Engineer: The target is an HD domain-containing protein from an Actinomycetes bacterium, possibly just one domain of it: MSILAERLAERLGVPEDQLAFLPLAAAMHDIGKIGISDSILEKPGPLTADERTVMERHTTIGHDILSGSGSELLELAAEIALTHHERWDGSGYPNGLSRDGIPLPGRIAAVADVFDALTADRVYRGAFSEDEALRMMREGRGSHFDPDVLDTLFELVDEDAGRVSGA

The starting design is a 72-residue minibinder: MRRIRIERIRIDLPDRRVARGVFEFLQRLEGIPVFALKDSSRWIEDVELHENPDGTFTVTFDFYEEIDDRDQ

A model of the two together, with the target as the first chain:
Amino acid sequence: MSILAERLAERLGVPEDQLAFLPLAAAMHDIGKIGISDSILEKPGPLTADERTVMERHTTIGHDILSGSGSELLELAAEIALTHHERWDGSGYPNGLSRDGIPLPGRIAAVADVFDALTADRVYRGAFSEDEALRMMREGRGSHFDPDVLDTLFELVDEDAGRVSGA
Amino acid sequence: MRRIRIERIRIDLPDRRVARGVFEFLQRLEGIPVFALKDSSRWIEDVELHENPDGTFTVTFDFYEEIDDRDQ
């Protein structure tokens, strides 16, 4: 997740001084889960609507843990923690931000987090292939995901596979 | 190549259980290079949990960079 977020940010023109903090800041995005009950966090099946509402608070809990120090690293991490579940079309949480109202680091983290989750092994399923993950994520282009960030992910994955040269 | 401490970082927390959780979360990142852009890598070290005299808690850690130390 952290390395992918860095690669996306670099390609999207994020300033070099912010790039220096971005991978560690992205690694902290879920720190708010320490404030979620283990019964919800460790549940071995789908969450109920009420349980999802509680789980969604990891965004605001993480922001509250990380914000207020004046540290550039922690301010970036707090922003990512707060916004990484916002959706491009405004249907996300916690604030329902949309489009350019979502900070670019949050839009990047949303893409990197979902791709990493889909391509990682889970207790009750194996990882999807990168091609399968991209097909699933393409359905969210311009709704769940910033289309420019998602298209950048497609380019990076294709380049790694040797299907599209960077020239 | 040399190491420099970029920043000593403090997270102030009112609750022991949250402070323990933050401490344990950051310990899992300790000593692992989190990013390596071109000529540098960055990581955290010395994650510590402190109980303050007023009953609040502080988690601290050091943020380091390994860099080429020739003038740039």

What does the site look like?

Analyst: It is mostly helical and largely hydrophobic. The target presents Ala20, Phe21, Pro23 and Leu24, then Ala27, Met28, Ile31 and Ile34, along with Ile65, Leu73 and Leu74. Its polar residues include Glu6, Arg7, Glu10 and, in a loop, Ser71. The binder meets this surface with its first helix and several strands. All the structures and outcomes here are computed, and none has been tested by experiment.

Engineer: The first variant changes the binder's valine 22 to isoleucine, phenylalanine 25 to serine, leucine 29 to arginine and leucine 37 to glutamine. Would it bind better or worse than the starting design?

Analyst: Far worse, by prediction, with no reliable placement on the target. In the starting helix, Val22 rests against the target's Ile31, Ile34 and Ile65, Phe25 against its Met28, Asp30 and Ile31, and Leu29 against its Ala27. The binder's Leu37 only grazes target Glu6. Putting polar side chains over a hydrophobic patch is a plausible cause, but no single substitution can be blamed. The starting design remains the baseline.

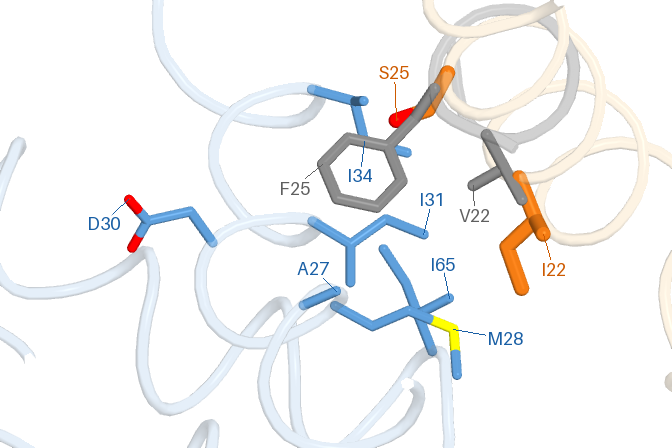
Valine 22 to isoleucine and phenylalanine 25 to serine near target Met28, Ile31, Ile34 and Ile65, with old side chains gray, new ones orange and target residues blue. In every panel, a dashed line is a polar contact in that particular model; the description keeps to bonds found in a majority of the models.

Engineer: Is there any binding benefit from isoleucine 9 to leucine?

Analyst: Yes, a predicted benefit. On the binder's first strand, either side chain lies against the target's Leu73 and Leu74. Leucine branches farther from the backbone, which may suit that pair better. Elsewhere, the binder's Leu37 picks up target Glu10, and its Phe61 trades target Leu73 for Met28. Leu9 joins the baseline.

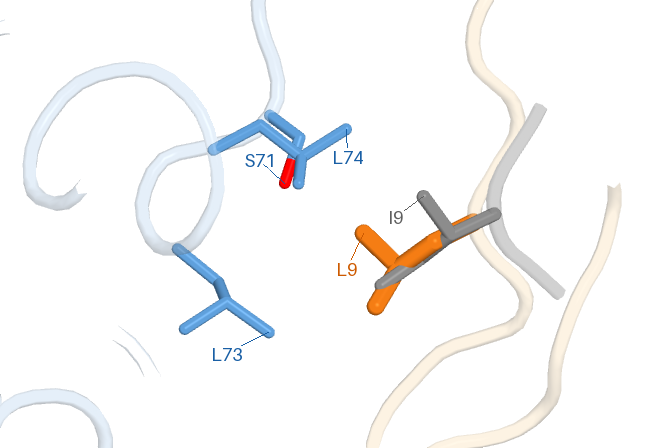
Isoleucine 9 to leucine beside target Ser71, Leu73 and Leu74.

Engineer: Tell me plainly whether glutamate 7 to aspartate helps or harms binding.

Analyst: It harms predicted binding. Glu7, on the same strand, hydrogen-bonds to the target's Ser71, while Asp7 makes no lasting contact. The charge is the same but the side chain is a carbon shorter, so it probably cannot reach. A new contact between binder Leu29 and target Ala27 does not compensate, and Glu7 stays.

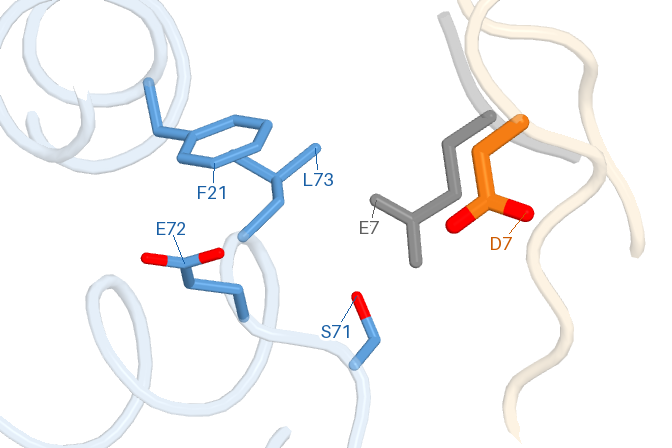
Glutamate 7 to aspartate near target Phe21, Ser71, Glu72 and Leu73.

Engineer: Would glutamate 65 to leucine bind better or worse than the baseline?

Analyst: Worse, according to the prediction. This position is on the binder's fifth strand, and neither side chain keeps any contact with the target, so the contacts don't explain the result. The binder keeps Glu65.

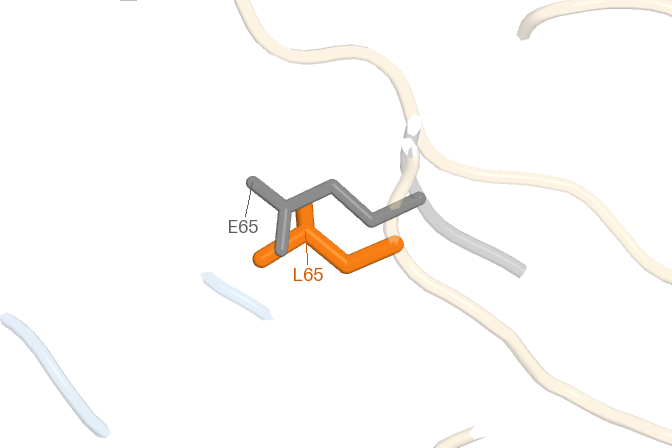
Glutamate 65 to leucine, with no target residue near enough to be drawn.

Engineer: Any benefit from leucine 26 to alanine?

Analyst: None. It is a predicted liability. Leu26, in the binder's first helix, only brushes the target's Met28, and Ala26 loses even that. The larger side chain may help fill the space at the interface or support the helix against the rest of the binder. The baseline is unchanged.

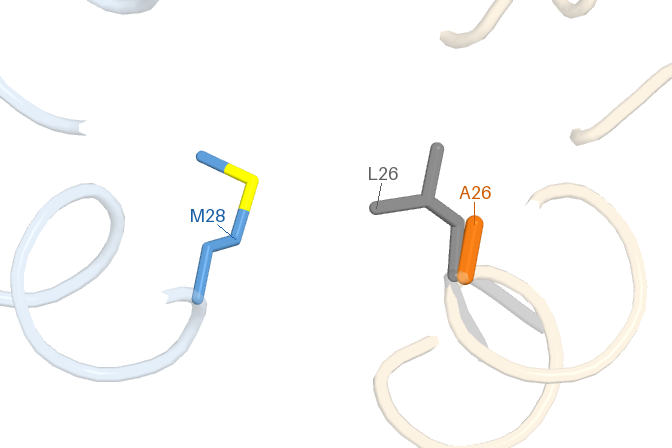
Leucine 26 to alanine near target Met28.

Engineer: Does leucine 37 to tryptophan help or harm?

Analyst: Neither, really, as modelled. Leu37 sits in a binder loop against the target's Glu6 and Glu10. Tryptophan keeps those and extends to target Glu16 and Leu19. However, the binder's Leu9 loses target Leu73 and its Ile11 loses target Leu74, so the gains and losses may cancel. Leu37 stays.

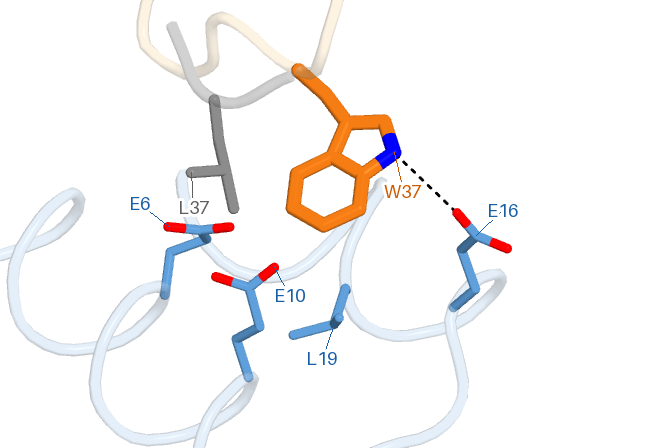
Leucine 37 to tryptophan among target Glu6, Glu10, Glu16 and Leu19.

Engineer: Would valine 18 to isoleucine do better or worse than the baseline?

Analyst: It is predicted to bind better. From the binder's first helix, both residues touch the target's Ile65, and the extra carbon may make for a closer fit. Binder Leu29 also gains contact with target Ala27, and the backbone of binder Leu37 forms a hydrogen bond to target Glu6. Ile18 is carried forward.

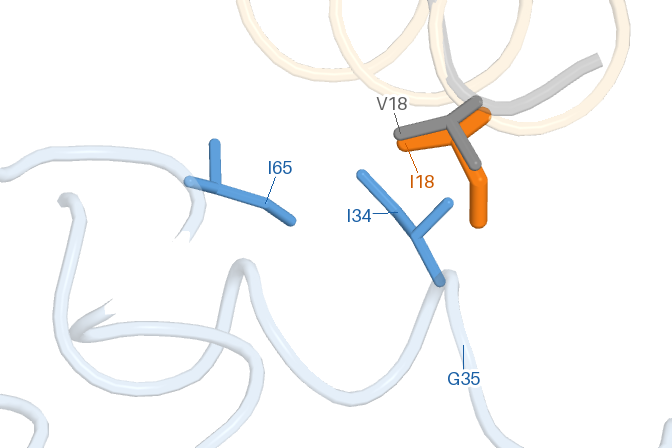
Valine 18 to isoleucine near target Ile34, Gly35 and Ile65.

Engineer: Is anything gained from phenylalanine 63 to leucine?

Analyst: Yes, computed binding improves. On the binder's fifth strand, Phe63 touches the target's Phe21, Leu24 and Leu73, and Leu63 keeps Phe21 and Leu73. Other contacts go too: binder Ile11 with target Leu74, binder Ile44 with target Leu24, and the hydrogen bond from binder Arg42 to the backbone of target Ala20. These losses don't account for an improvement, though a smaller hydrophobic side chain may sit more comfortably here. Leu63 enters the baseline.

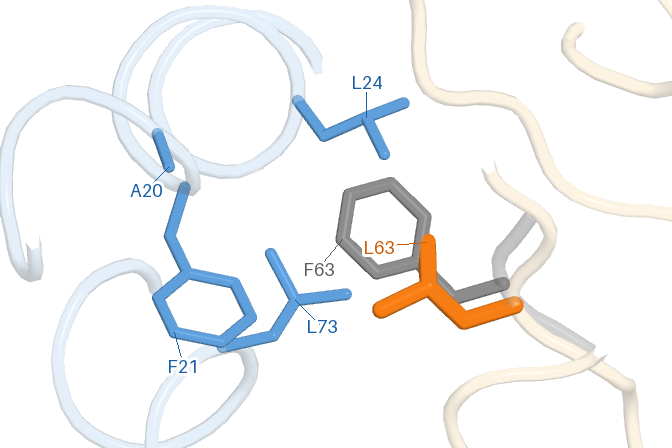
Phenylalanine 63 to leucine beside target Ala20, Phe21, Leu24 and Leu73.

Engineer: Plainly, does phenylalanine 35 to proline help or harm?

Analyst: It helps, in the prediction. Both residues, on the binder's second strand, contact the target's Ile3. With proline, the neighbouring Ala36 and Leu37 settle against target Ala20, and binder Ile11 regains target Leu74. Meanwhile binder Leu37 stops packing against target Glu6, and binder Leu63 loses target Leu73. Proline restricts the backbone, so it may work by positioning its neighbours. Pro35 is kept.

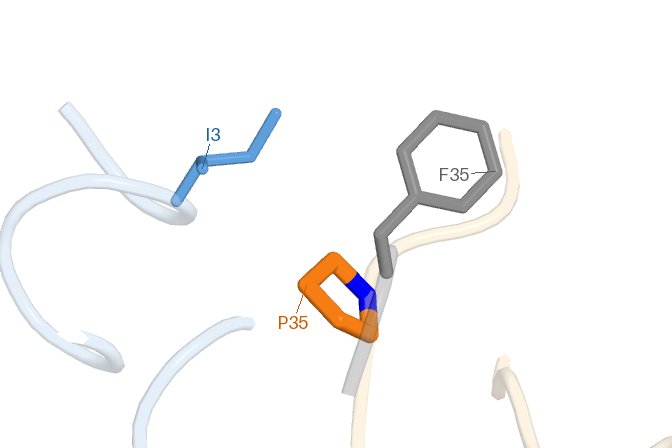
Phenylalanine 35 to proline next to target Ile3.

Engineer: Take arginine 10 to histidine, valine 22 to threonine, leucine 26 to phenylalanine and alanine 36 to isoleucine together. Better or worse than the baseline?

Analyst: Better, as predicted. Phe26 lies against the target's Met28 and Ile31, where leucine only skimmed Met28. Ile36 keeps alanine's contact with target Ala20 and adds Pro23. His10, like arginine, hardly touches target Ser69 and Leu74, and Thr22 loosens valine's contact with target Ile31, Ile34 and Ile65.

Elsewhere, binder Leu9 gains target Leu73, and binder Leu37 gains target Ile3 and a backbone hydrogen bond to Glu6. The binder's Leu29, Val34 and Pro35 lose the target's Ala27, Leu24 and Ile3, respectively. Fuller hydrophobic packing at binder positions 26 and 36 is a reasonable explanation, but the credit belongs to the group, and all four go into the baseline.

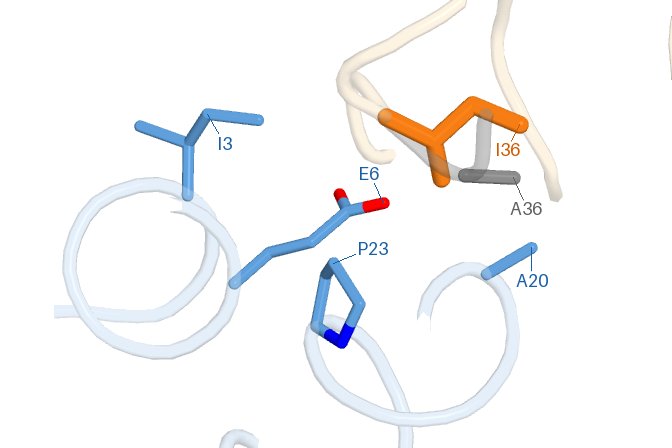
Alanine 36 to isoleucine near target Ile3, Glu6, Ala20 and Pro23.

Engineer: Any benefit from combining glutamate 7 to leucine, arginine 17 to tryptophan, arginine 42 to glutamate and phenylalanine 61 to leucine?

Analyst: None. Predicted binding is far worse, and the binder has no dependable position on the target. In the baseline, Glu7 hydrogen-bonds to target Ser71, and Arg17 to the backbone of target Ile34. Binder Arg42 lies against target Ala20, while Phe61 just grazes target Leu74. Removing those hydrogen-bonding groups and reversing a charge could each contribute, but their effects can't be separated. None is retained.

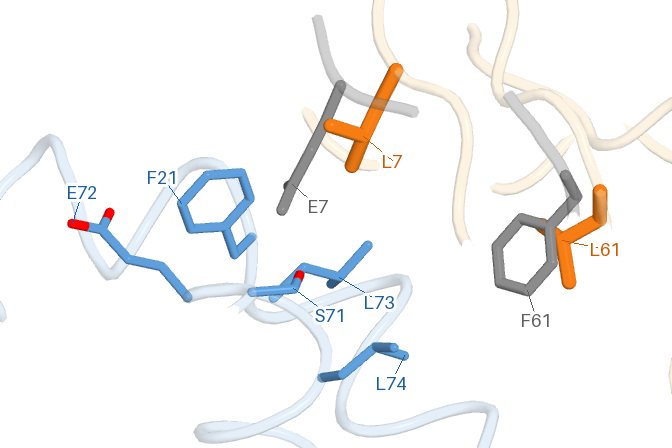
Glutamate 7 to leucine and phenylalanine 61 to leucine near target Phe21, Ser71, Leu73 and Leu74.

Engineer: Does isoleucine 18 to glutamine help or harm binding?

Analyst: Neither, by prediction. Gln18 contacts the target's Ile65 just as Ile18 does. Since isoleucine improves on valine and glutamine matches isoleucine, side-chain size may matter more here than hydrophobicity. The baseline keeps Ile18.

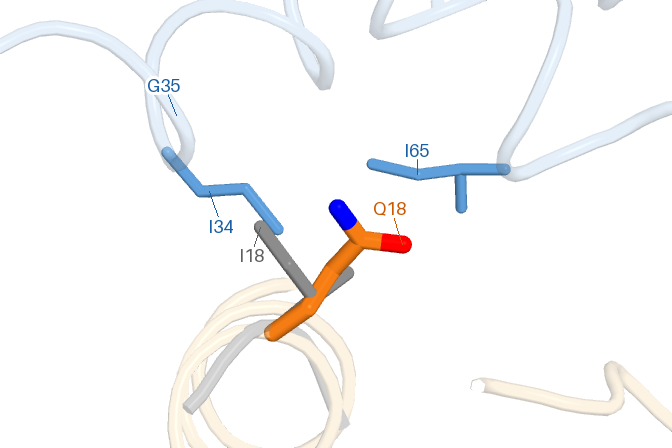
Isoleucine 18 to glutamine near target Ile34, Gly35 and Ile65.

Engineer: Would isoleucine 11 to leucine bind better or worse?

Analyst: It is expected to bind about the same. From the first strand, Ile11 touches the target's Ile65 and Leu74, whereas Leu11 touches Leu66 and Leu74. That looks like an even exchange of hydrophobic partners. Ile11 remains.

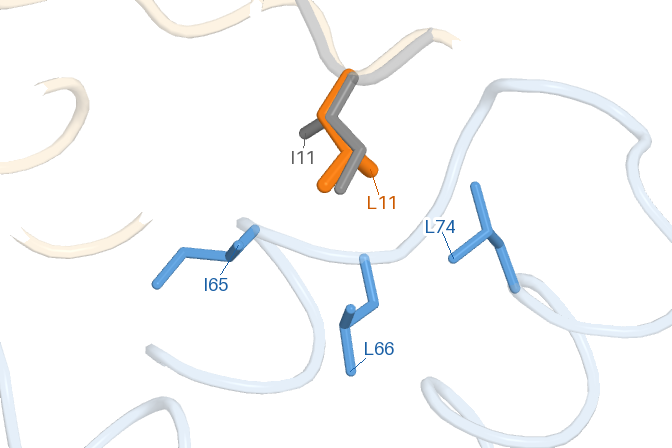
Isoleucine 11 to leucine beside target Ile65, Leu66 and Leu74.

Engineer: Is there a benefit from leucine 9 to isoleucine, phenylalanine 26 to leucine, isoleucine 36 to alanine and leucine 63 to phenylalanine, all at once?

Analyst: No, they are a large predicted liability. Each restores a starting residue. Leu26 loses the target's Ile31 and only brushes Met28, while Ala36 loses target Ala20 and merely skims Glu6 and Pro23. Binder Leu37 also lets go of target Ile3.

Yet Ile9 adds target Ser71, Phe63 adds target Leu24, and the binder's Ile44 and Phe61 gain target Leu24 and Leu73. Added contacts evidently need not mean a better design. The result agrees with the earlier single substitutions at positions 9 and 63, but doesn't isolate 26 or 36. The baseline stands.

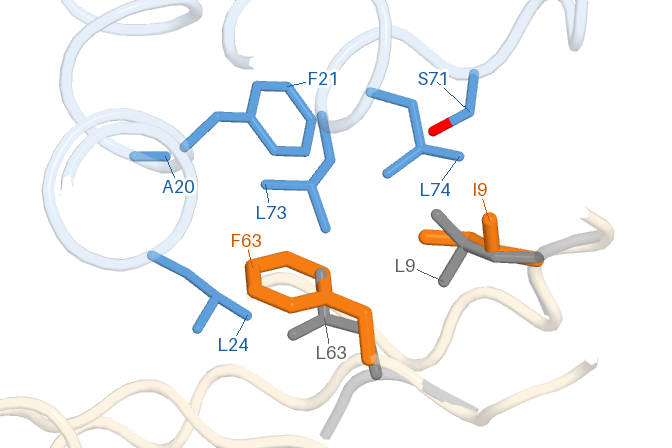
Leucine 63 to phenylalanine and leucine 9 to isoleucine near target Phe21, Leu24, Leu73 and Leu74.

Engineer: Tell me plainly whether leucine 37 to glycine helps or harms.

Analyst: It harms predicted binding greatly. Leu37 now nestles among the target's Ile3, Glu6, Arg7 and Glu10, with a backbone hydrogen bond to Glu6. Charged side chains have hydrocarbon stems that a leucine can lie against. Glycine retains only a faint touch on Glu6, and binder Glu7 also loses its bond to target Ser71. With tryptophan tolerated earlier, this loop position appears to need bulk, and glycine may loosen the loop as well. Leu37 is retained.

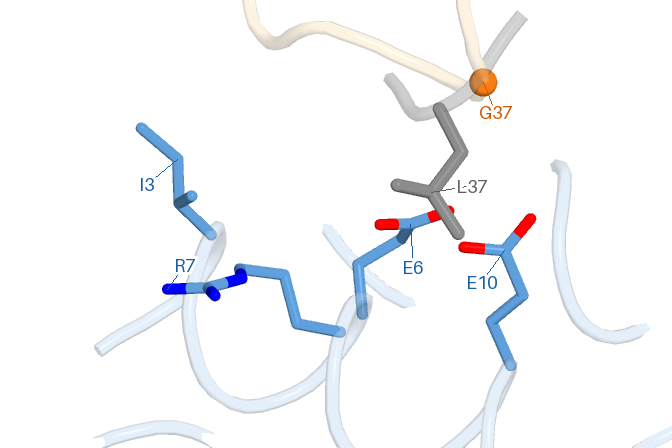
Leucine 37 to glycine among target Ile3, Glu6, Arg7 and Glu10.

Engineer: Would glutamate 7 to phenylalanine be better or worse than the baseline?

Analyst: Far worse, as computed. The ring finds the target's Phe21 but cannot replace the hydrogen bond to Ser71. Binder Leu9 loses target Leu74, and binder Leu37 loses target Ile3 and Arg7. Binder Pro35 regains target Ile3 and binder Arg42 bonds again to the backbone of target Ala20, without making up the difference. Taken with aspartate, this suggests the position needs both reach and a hydrogen-bonding tip. Glu7 stays.

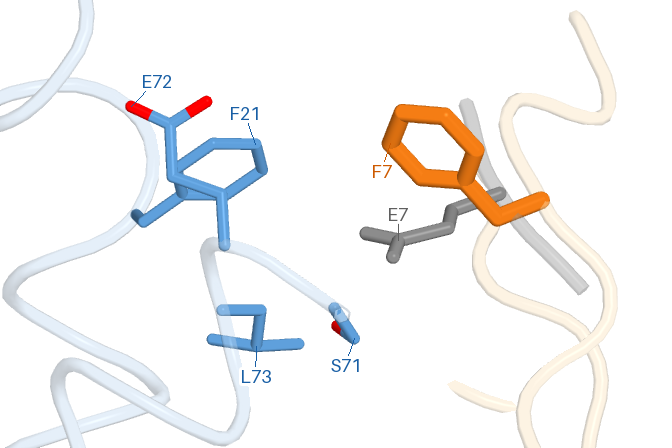
Glutamate 7 to phenylalanine near target Phe21, Ser71, Glu72 and Leu73.

Engineer: Any binding benefit from threonine 22 to serine?

Analyst: No benefit and no harm is predicted. Both side chains make only glancing contact with the target's Ile31, Ile34 and Ile65, so threonine's methyl group probably contributes little. Binder Val34 regains target Leu24, with no clear effect. Thr22 stays.

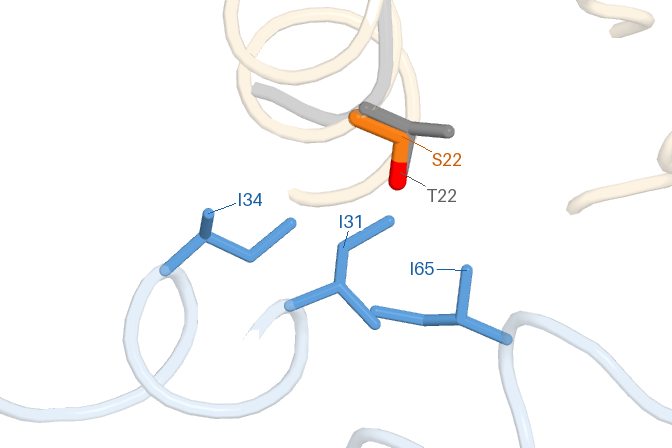
Threonine 22 to serine near target Ile31, Ile34 and Ile65.

Engineer: Which design comes out best overall?

Analyst: The current baseline, which carries Leu9, His10, Ile18, Thr22, Phe26, Pro35, Ile36 and Leu63. It is predicted to bind far better than the starting design, with a confidently modelled interface: MRRIRIERLHIDLPDRRIARGTFEFFQRLEGIPVPILKDSSRWIEDVELHENPDGTFTVTFDLYEEIDDRDQ

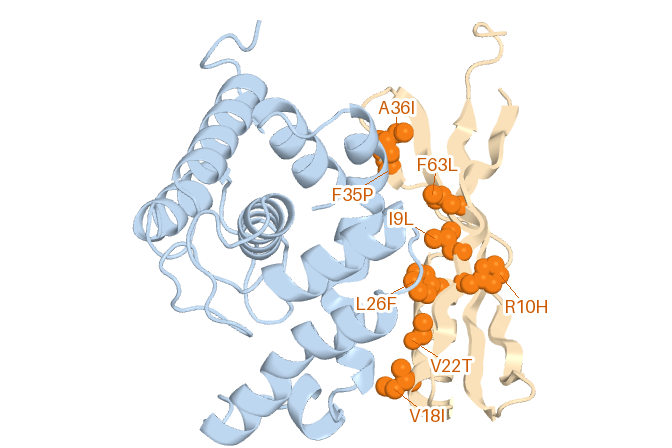
The final complex, with the target pale blue, the binder pale orange and side chains that differ from the start as orange spheres.

Engineer: So what does this target want from a binder?

Analyst: The predictions favor well-fitted hydrophobic packing supported by hydrogen bonds. The clearest preferences are glutamate at binder position 7, reaching target Ser71, and a bulky side chain at 37 against target Ile3, Glu6, Arg7 and Glu10. Leucine is favored at 9, against target Leu73 and Leu74, and at 63, against target Phe21 and Leu73. Proline is favored at 35.

The binder's Phe25 and Phe26 cover target Met28 and Ile31, its Ile36 covers target Ala20 and Pro23, and its Arg17 bonds to the backbone of target Ile34, though none of these residues is tested alone. There is latitude in the binder at 11 for isoleucine or leucine, at 18 for isoleucine or glutamine, and at 22 for threonine or serine.

The predictions argue against shortening the binder's Glu7 or replacing it with a hydrophobic residue, stripping the side chain at 26 or 37, and making several helix and loop contacts polar at once. They also disfavor leucine in place of the binder's Glu65, so even a position with no target contact is not necessarily free to change.